Designing a nanobody against the type VI secretion tube protein Hcp

The target is Hcp from the Bacteroidota/Chlorobiota group: MTDVYLYFHGPDVAGDSQDSENIGAIEIMSFSFGSDMPTTDARSYAGSGTTGKVHMSDFSFVKSTDSASVPLMKHCWIGTHFEKVLVKCYRAHNTGRIEYLNILLESCVVSDFLIGASSGVPTESVMLNYGKISLKYTDSEKLSGKGSANKQVIAYDRVQNLAG

The starting nanobody, numbered sequentially along its chain: EVQLVESGGGLVQAGGSLRLSCVASGITVRRSQLAWYRQPPGNERDWVATIYGSDILYADSVKGRFTVSRDNAKNTLYLQMNSLEPEDTATYYCWDARRKIWGQGTLVTVSS

In silico complex, binder last:
Amino acid sequence: MTDVYLYFHGPDVAGDSQDSENIGAIEIMSFSFGSDMPTTDARSYAGSGTTGKVHMSDFSFVKSTDSASVPLMKHCWIGTHFEKVLVKCYRAHNTGRIEYLNILLESCVVSDFLIGASSGVPTESVMLNYGKISLKYTDSEKLSGKGSANKQVIAYDRVQNLAG
Amino acid sequence: EVQLVESGGGLVQAGGSLRLSCVASGITVRRSQLAWYRQPPGNERDWVATIYGSDILYADSVKGRFTVSRDNAKNTLYLQMNSLEPEDTATYYCWDARRKIWGQGTLVTVSS
């Protein structure tokens, strides 16, 4: 059962999801991204162009071949800029399924598209270079109490090197 | 038979407001994931906004000016467009992602 859904908008690339809450989404098997703070840069004025500059990795994801595959290959070849890529993550909850993590990537390019197969079912690894990443985490444990769910929101703009 | 019918387009002065309607038949808007798109003259269709269950996502060019809503009793999706600019001139379409169905479109022209 797929619990991670991805959307491309501006321009659009639709997948094949029939999930009742995520019709037309791209169903993805996994994703990754990360950040690190180079300590050598923090200690060396001569070797660094910045003080305290975080390195943000590109966003990558893995999917099975679907209706999005051919369009994404072409967009990678021509360097299309996408306005938004939205990733929705769900997990089980005693009242069904809840969205606990929402990742919004802005100003994206498909920087890498790899396709391969082993036991006959092709899978694809896709890399997105993004200008800004925003994350929203929703604490499901607080939904059982009174009041609104606790949401934690952070963002990073790689062009301006600004955290939010 | 599933149909989406847009209406409410027209000519409006820059800075003005307009509300578009998308009346659905054969489906229920209450639980559908629906979107607005627009096609500027001579260009490809551009995404405007999508409603995902209770969440709504907007293109940057319209965020803060456009609002999407549903009226479940009328089975209608709305696009409220405020502070219109000439760049908003386009044919506006309603989209049902599940059935991959477009409406026929309604033309909005924003004069300067």
């Amino acid at each position: 059962m797929t619990d991670v859904y991805l959307y491309f908008h501006g321009p659009d690339v639709a997948g094949d999801s029939q999930d009742s809450e995520n019709i037309g989404a791209i169903e993805i098997m996994s994703f990754s991204f990360g950040s690190d703070m180079p300590t050598t840069d923090a200690r060396s004025y001569a070797g660094s162009g910045t003080t305290g500059k975080v390195h943000m990795s590109d966003f990558s994801f893995v999917k099975s071949t679907d209706s999005a595959s051919v369009p994404l290959m072409k967009h990678c070849w021509i360097g299309t800029h996408f306005e938004k890529v939205l990733v929705k993550c769900y997990r089980a909850h005693n009242t069904g399924r809840i969205e606990y993590l929402n990742i919004l990537l802005e100003s994206c390019v498909v920087s890498d598209f790899l396709i391969g197969a082993s036991s006959g079912v092709p899978t694809e690894s896709v890399m997105l270079n993004y200008g800004k990443i925003s994350l929203k985490y929703t604490d499901s444990e607080k939904l059982s109490g009174k009041g609104s769910a606790n949401k934690q929101v952070i963002a990073y703009d790689r062009v301006q090197n600004l955290a939010g | 038979e599933v149909q989406l019918v847009e209406s409410g387009g027209g000519l409006v002065q820059a800075g003005g407001s307009l509300r578009l309607s998308c009346v659905a038949s054969g489906i229920t808007v209450r639980r559908s994931q629906l979107a607005w798109y627009r096609q500027p003259p001579g260009n490809e269709r551009d995404w405007v906004a999508t409603i995902y269950g209770s969440d709504i996502l907007y293109a940057d060019s319209v965020k803060g000016r456009f609002t999407v809503s549903r009226d479940n009793a009328k089975n209608t999706l709305y696009l409220q467009m405020n502070s219109l600019e000439p760049e908003d001139t386009a044919t506006y379409y309603c989209w049902d992602a599940r059935r991959k169905i477009w409406g026929q479109g309604t033309l909005v022209t924003v004069s300067s």

All structures here are computed, and each outcome is an assessment of a modelled interface rather than a measurement.

1. What happens when the binder takes Gln33 to Tyr in CDR1 and Gly53 to Ser in CDR2? Predicted affinity rises sharply, and this design becomes the reference. Gln33 hydrogen-bonds to the backbone of target Glu21. In the shifted pose, Ser53 takes over that role, where glycine had no steady contact, while Tyr33 lies against Hcp's Tyr7, His9 and Gly24 and hydrogen-bonds to Asp12. The pair probably helps by adding ring packing while preserving a polar anchor.

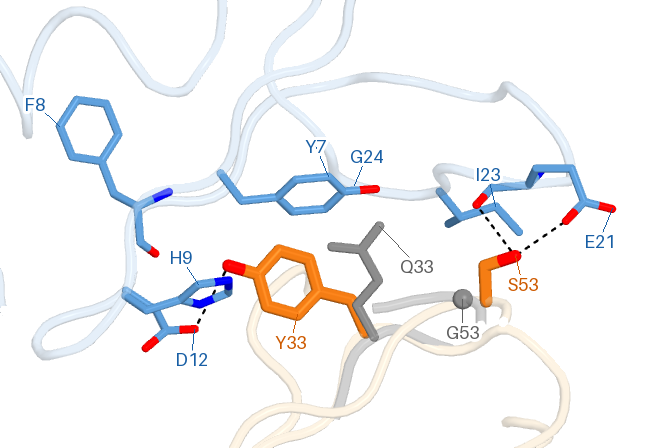
Gln33 to Tyr and Gly53 to Ser near target Tyr7, His9, Asp12 and Glu21, with the old binder laid onto the new pose (old side chains gray, new orange, target blue). Each close-up shows one of several predicted models, with close polar atoms joined by dashes; the discussion ignores those that don't recur across predictions.

2. How does the binder fare with Tyr33 to Leu and, in CDR3, Ala97 to Asn? Predicted affinity falls steeply, so the reference stands. Of tyrosine's target partners, Leu33 keeps only Tyr7, and binder Tyr37 and Thr50 each lose a hydrogen bond to Hcp's Asp12. Asn97, like alanine, only grazes the target. Loss of the broad, flat ring is the likelier cause.

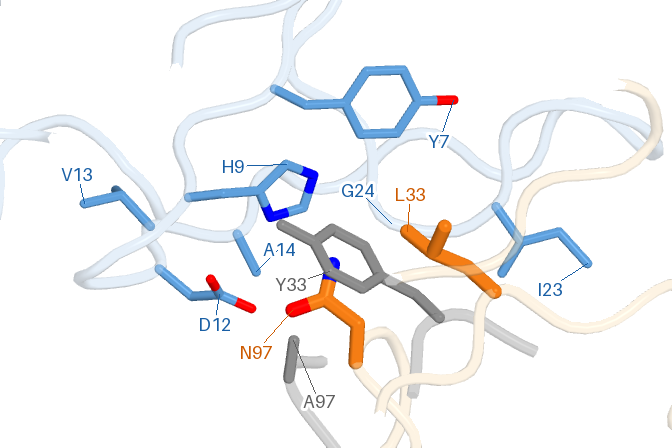
Tyr33 to Leu and Ala97 to Asn, with target Tyr7, His9, Asp12 and Ala14.

3. What follows from Ser53 to Tyr with Ala97 to Met? There is a large fall in predicted affinity, and neither change is kept. In the reference, Ser53 bonds to the backbone of target Glu21 and Ala97 brushes Ala14. The variant cannot be placed reliably, so crowding by the larger side chains is only a possibility.

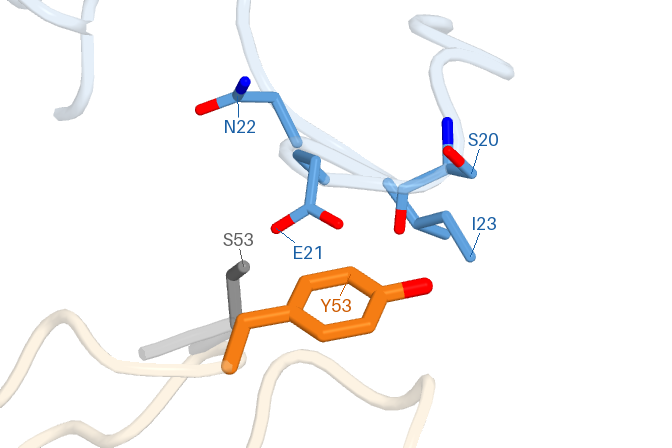
Ser53 to Tyr, laid onto the earlier design's pose, with target Ser20, Glu21, Asn22 and Ile23.

4. What about Ser53 to Asn with Arg98 to Leu in CDR3? Predicted affinity holds about level, and the reference stays. Asn53, also compact and polar, reproduces serine's contacts with target Glu21. Leu98 merely skims Hcp's Ile23 and Gly24, where arginine rests, and binder Tyr33 loses its bond to target Asp12. These lost contacts seem to matter little.

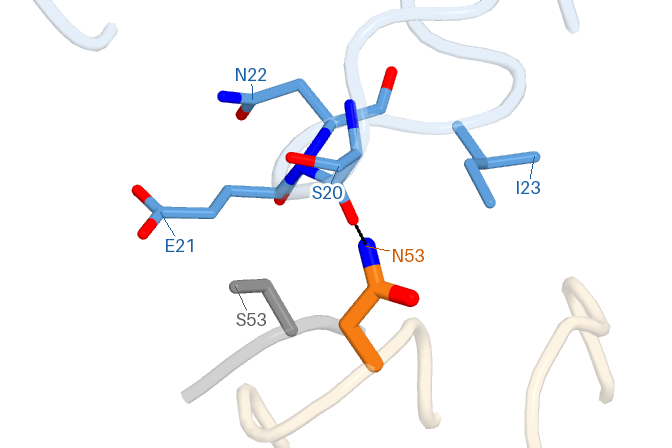
Ser53 to Asn beside target Ser20, Glu21, Asn22 and Ile23.

5. What is the effect of Ser53 to Arg and Asp55 to Tyr, both in CDR2? Predicted affinity falls a long way, and the pair is discarded. It replaces the serine bonded to target Glu21 and the aspartate that forms a salt bridge with target Lys88. No dependable binding arrangement emerges to explain the result, though a bulky residue at 53 is again a suspect.

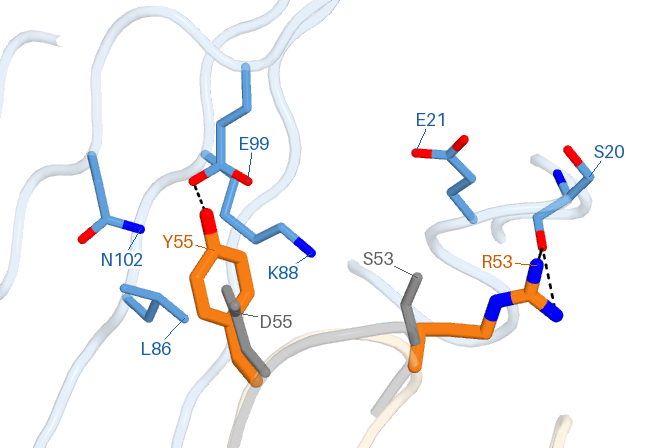
Ser53 to Arg and Asp55 to Tyr, with target Glu21, Leu86 and Lys88.

6. How do Tyr52 to Lys and Asp55 to Asn, in the same loop, compare with the reference? Predicted affinity rises, and both are carried forward. Tyr52 touches Hcp's Tyr7, His9, Leu86 and Lys88; Lys52 keeps the first two and adds a hydrogen bond to His9. Asn55 replaces the salt bridge to Lys88 with a hydrogen bond. Neither the ring nor the negative charge appears necessary, although the gain cannot be assigned to one change.

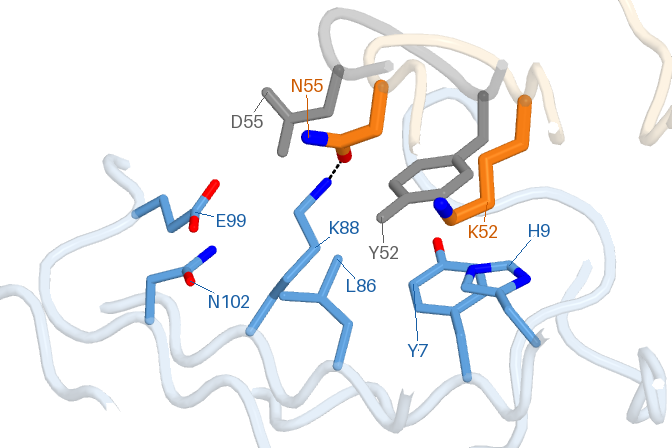
Tyr52 to Lys and Asp55 to Asn, with target Tyr7, His9, Leu86 and Lys88.

7. What does Lys52 to Thr do on its own? Predicted affinity rises again, giving a new reference. Thr52 gives up target His9 and touches only Tyr7, but its neighbours gain: binder Thr50 settles against Hcp's Asp12, and Ser54 meets Glu21 and hydrogen-bonds to its backbone. A short side chain plausibly lets the whole loop sit better.

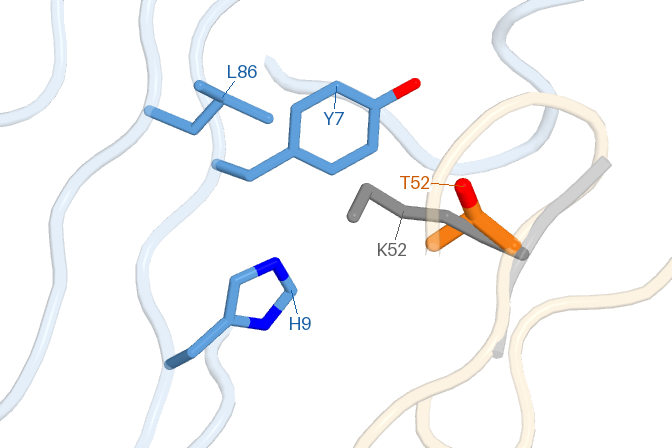
Lys52 to Thr beside target Tyr7, His9 and Leu86.

8. What comes of Arg31 to Val and Ala35 to Arg in CDR1? The fall in predicted affinity is large, and the reference is retained. Val31 loses arginine's faint contacts with target Gln18, Ser20 and Ile23. Where Ala35 just reaches Hcp's Asp12, Arg35 presses against His9. The pose shifts, and binder Tyr33 loses its hold on target Tyr7, His9 and the Phe8 backbone, suggesting that the long arginine displaces the ring.

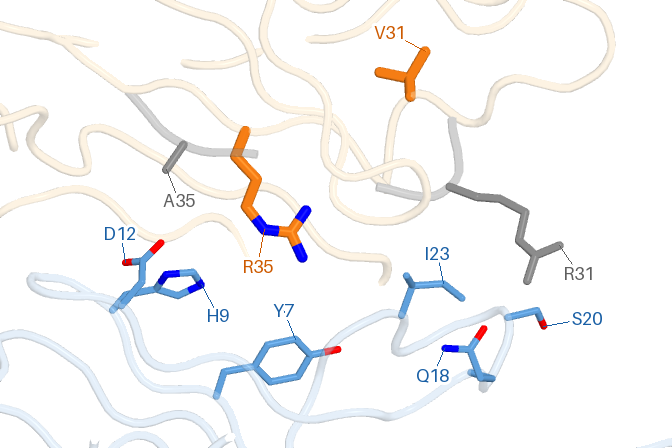
Arg31 to Val and Ala35 to Arg, with target His9, Asp12, Gln18 and Ile23.

9. Do Ser54 to Gly and Leu57 to Met in CDR2 make a difference? Predicted affinity is essentially unchanged, so neither is adopted. Gly54 uses its backbone to bond with serine's target partners, Glu21 and Lys88. Met57 keeps leucine's contacts with Hcp's His9 and Lys84 and extends to Leu86 and Leu104. Binder Ser53 gains bonds to the target backbone, while Asn55 loses its bond to Lys88. A more flexible loop may offset the added contacts.

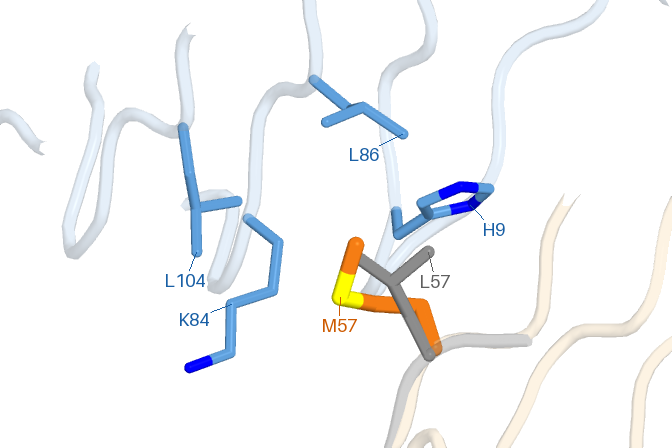
Leu57 to Met among target His9, Lys84, Leu86 and Leu104.

10. Where does Trp95 to Phe in CDR3 leave the design? Predicted affinity stays about the same, and the reference keeps tryptophan. Either ring makes only glancing contact with target Asp12, so this position probably contributes little directly.

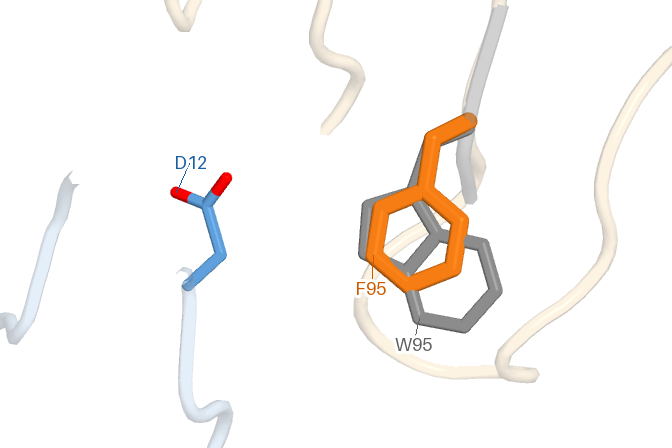
Trp95 to Phe near target Asp12.

11. What results from Tyr58 to Phe in CDR2 with Arg98 to Lys? Predicted affinity hardly moves, and the reference stands. Both rings at 58 only brush target Lys84. Lys98 keeps the positive charge but trades arginine's packing against Hcp's Ile23 and Gly24 for light contact with Ala14 and Ile23, while binder Tyr33 gains a bond to target Asp12. Both changed positions look peripheral.

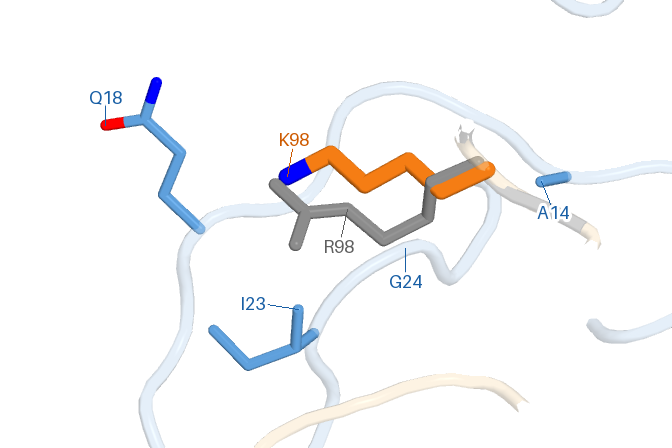
Arg98 to Lys, with target Ala14, Gln18, Ile23 and Gly24.

12. How does the design respond to Tyr33 to Lys with Ser54 to Leu? Predicted affinity falls sharply, and both changes are dropped. The reference's Tyr33 spans Hcp's Tyr7, His9, Asp12, Ala14 and Gly24, and its Ser54 bonds to Glu21 and Lys88. The variant's placement is too uncertain to read, but a slender, charged lysine seems a poor substitute for the ring, and leucine's bulk may add to the cost.

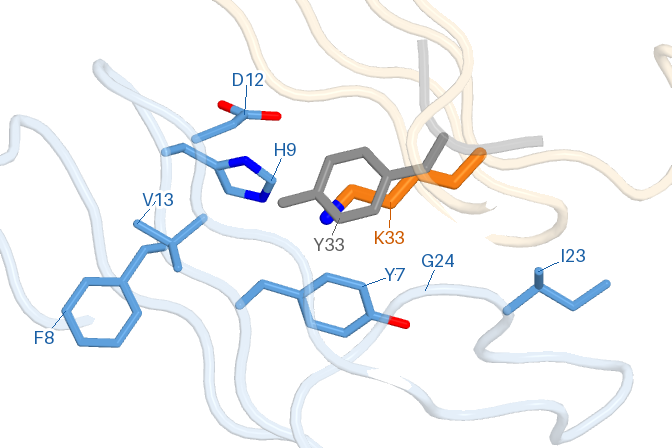
Tyr33 to Lys, with target Tyr7, Phe8, His9 and Asp12.

13. What happens with Tyr33 to Phe and Tyr58 to Trp? Predicted affinity remains about level, leaving the reference in place. Phe33 retains all of tyrosine's packing but, lacking the hydroxyl, loses the bond to the backbone of target Phe8. Trp58 grazes target Lys84 as tyrosine does. Set beside the leucine and lysine variants, this suggests that the ring at 33 matters more than its hydroxyl.

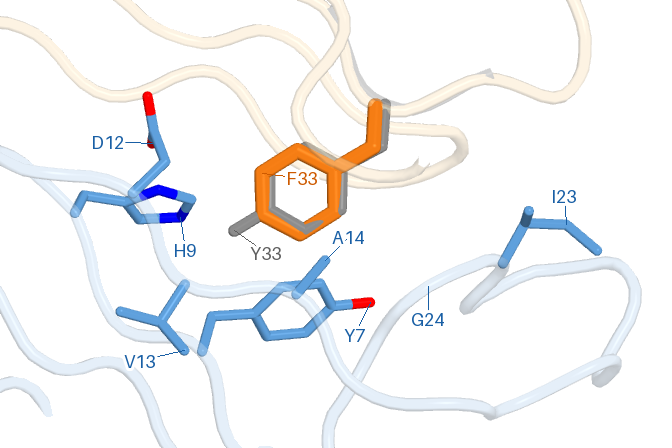
Tyr33 to Phe, with target Tyr7, His9, Asp12, Ala14 and Gly24.

14. What do Asn55 to Gly and Leu57 to Val bring? There is no appreciable shift in predicted affinity, and neither is kept. Gly55 loses asparagine's contacts with target Leu86 and Lys88, and the shorter Val57 holds His9 but not Lys84. Binder Ser54 lets go of Hcp's Glu21, while Ser53 gains bonds to the backbone of Glu21, Asn22 and Ile23, which may compensate.

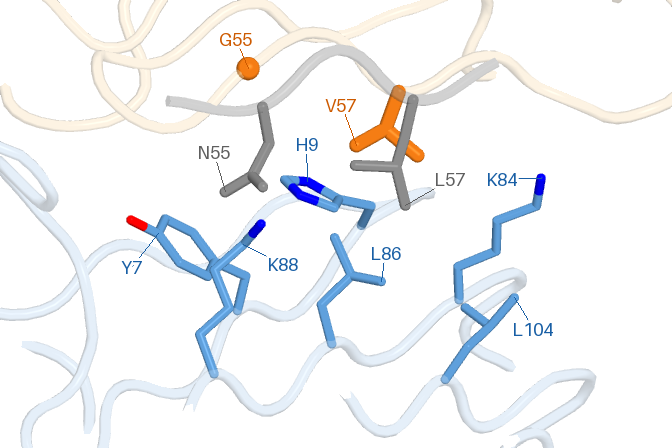
Asn55 to Gly and Leu57 to Val, with target His9, Lys84, Leu86 and Lys88.

15. What is the result of Tyr33 to Lys with Asn55 to Lys? Predicted affinity falls by a wide margin, so the reference stays. The ring lying against target Tyr7 and His9 is gone, as is the amide bonded to target Lys88. Lys55 might repel Lys88, but the complex is not modelled reliably enough to tell. The change shared with trial 12 points toward position 33.

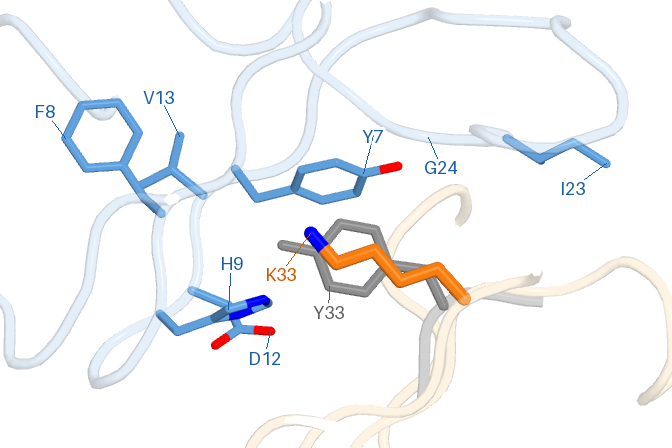
Tyr33 to Lys near target Tyr7, His9, Asp12 and Gly24.

The best design overall comes from trial 7. It carries Gln33 to Tyr, Tyr52 to Thr, Gly53 to Ser and Asp55 to Asn, with a confidently modelled interface and predicted affinity far above that of the start.

Its sequence is: EVQLVESGGGLVQAGGSLRLSCVASGITVRRSYLAWYRQPPGNERDWVATITSSNILYADSVKGRFTVSRDNAKNTLYLQMNSLEPEDTATYYCWDARRKIWGQGTLVTVSS

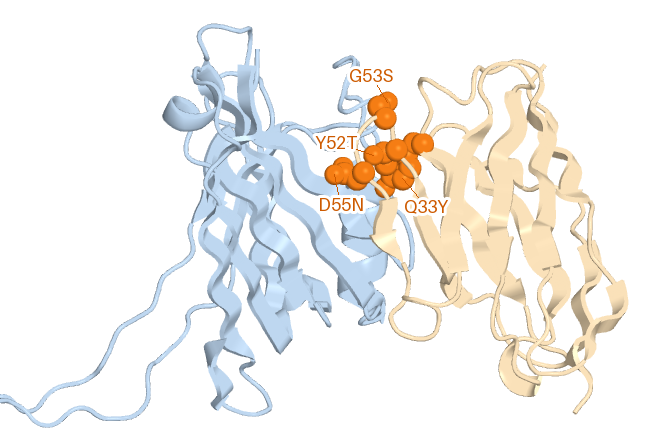
The final complex, with Hcp pale blue, the binder pale orange and side chains that differ from the start as orange spheres.

Against Hcp, the predictions favor an aromatic ring, Tyr or Phe, at binder position 33, covering the target patch around Tyr7, His9 and Asp12. In CDR2 they favor a short threonine at 52, a compact polar Ser or Asn at 53, and small residues at 54 and 55, in a loop that hydrogen-bonds to target Lys88 and the Glu21 backbone. Binder Tyr37 and Thr50 bond to target Asp12, Trp47 covers His9 and Lys84, and Asp60 forms a salt bridge with Lys84, though no trial tests these binder residues. Positions 57, 58, 95 and 98 tolerate the substitutions tried, without predicted gain.

The predictions disfavor Leu or Lys at 33, Arg at 35, and bulky residues at 53 through 55. Each of these appears only alongside another change, so the case is strongest where the pattern repeats: keep the ring at 33 and keep 53 compact.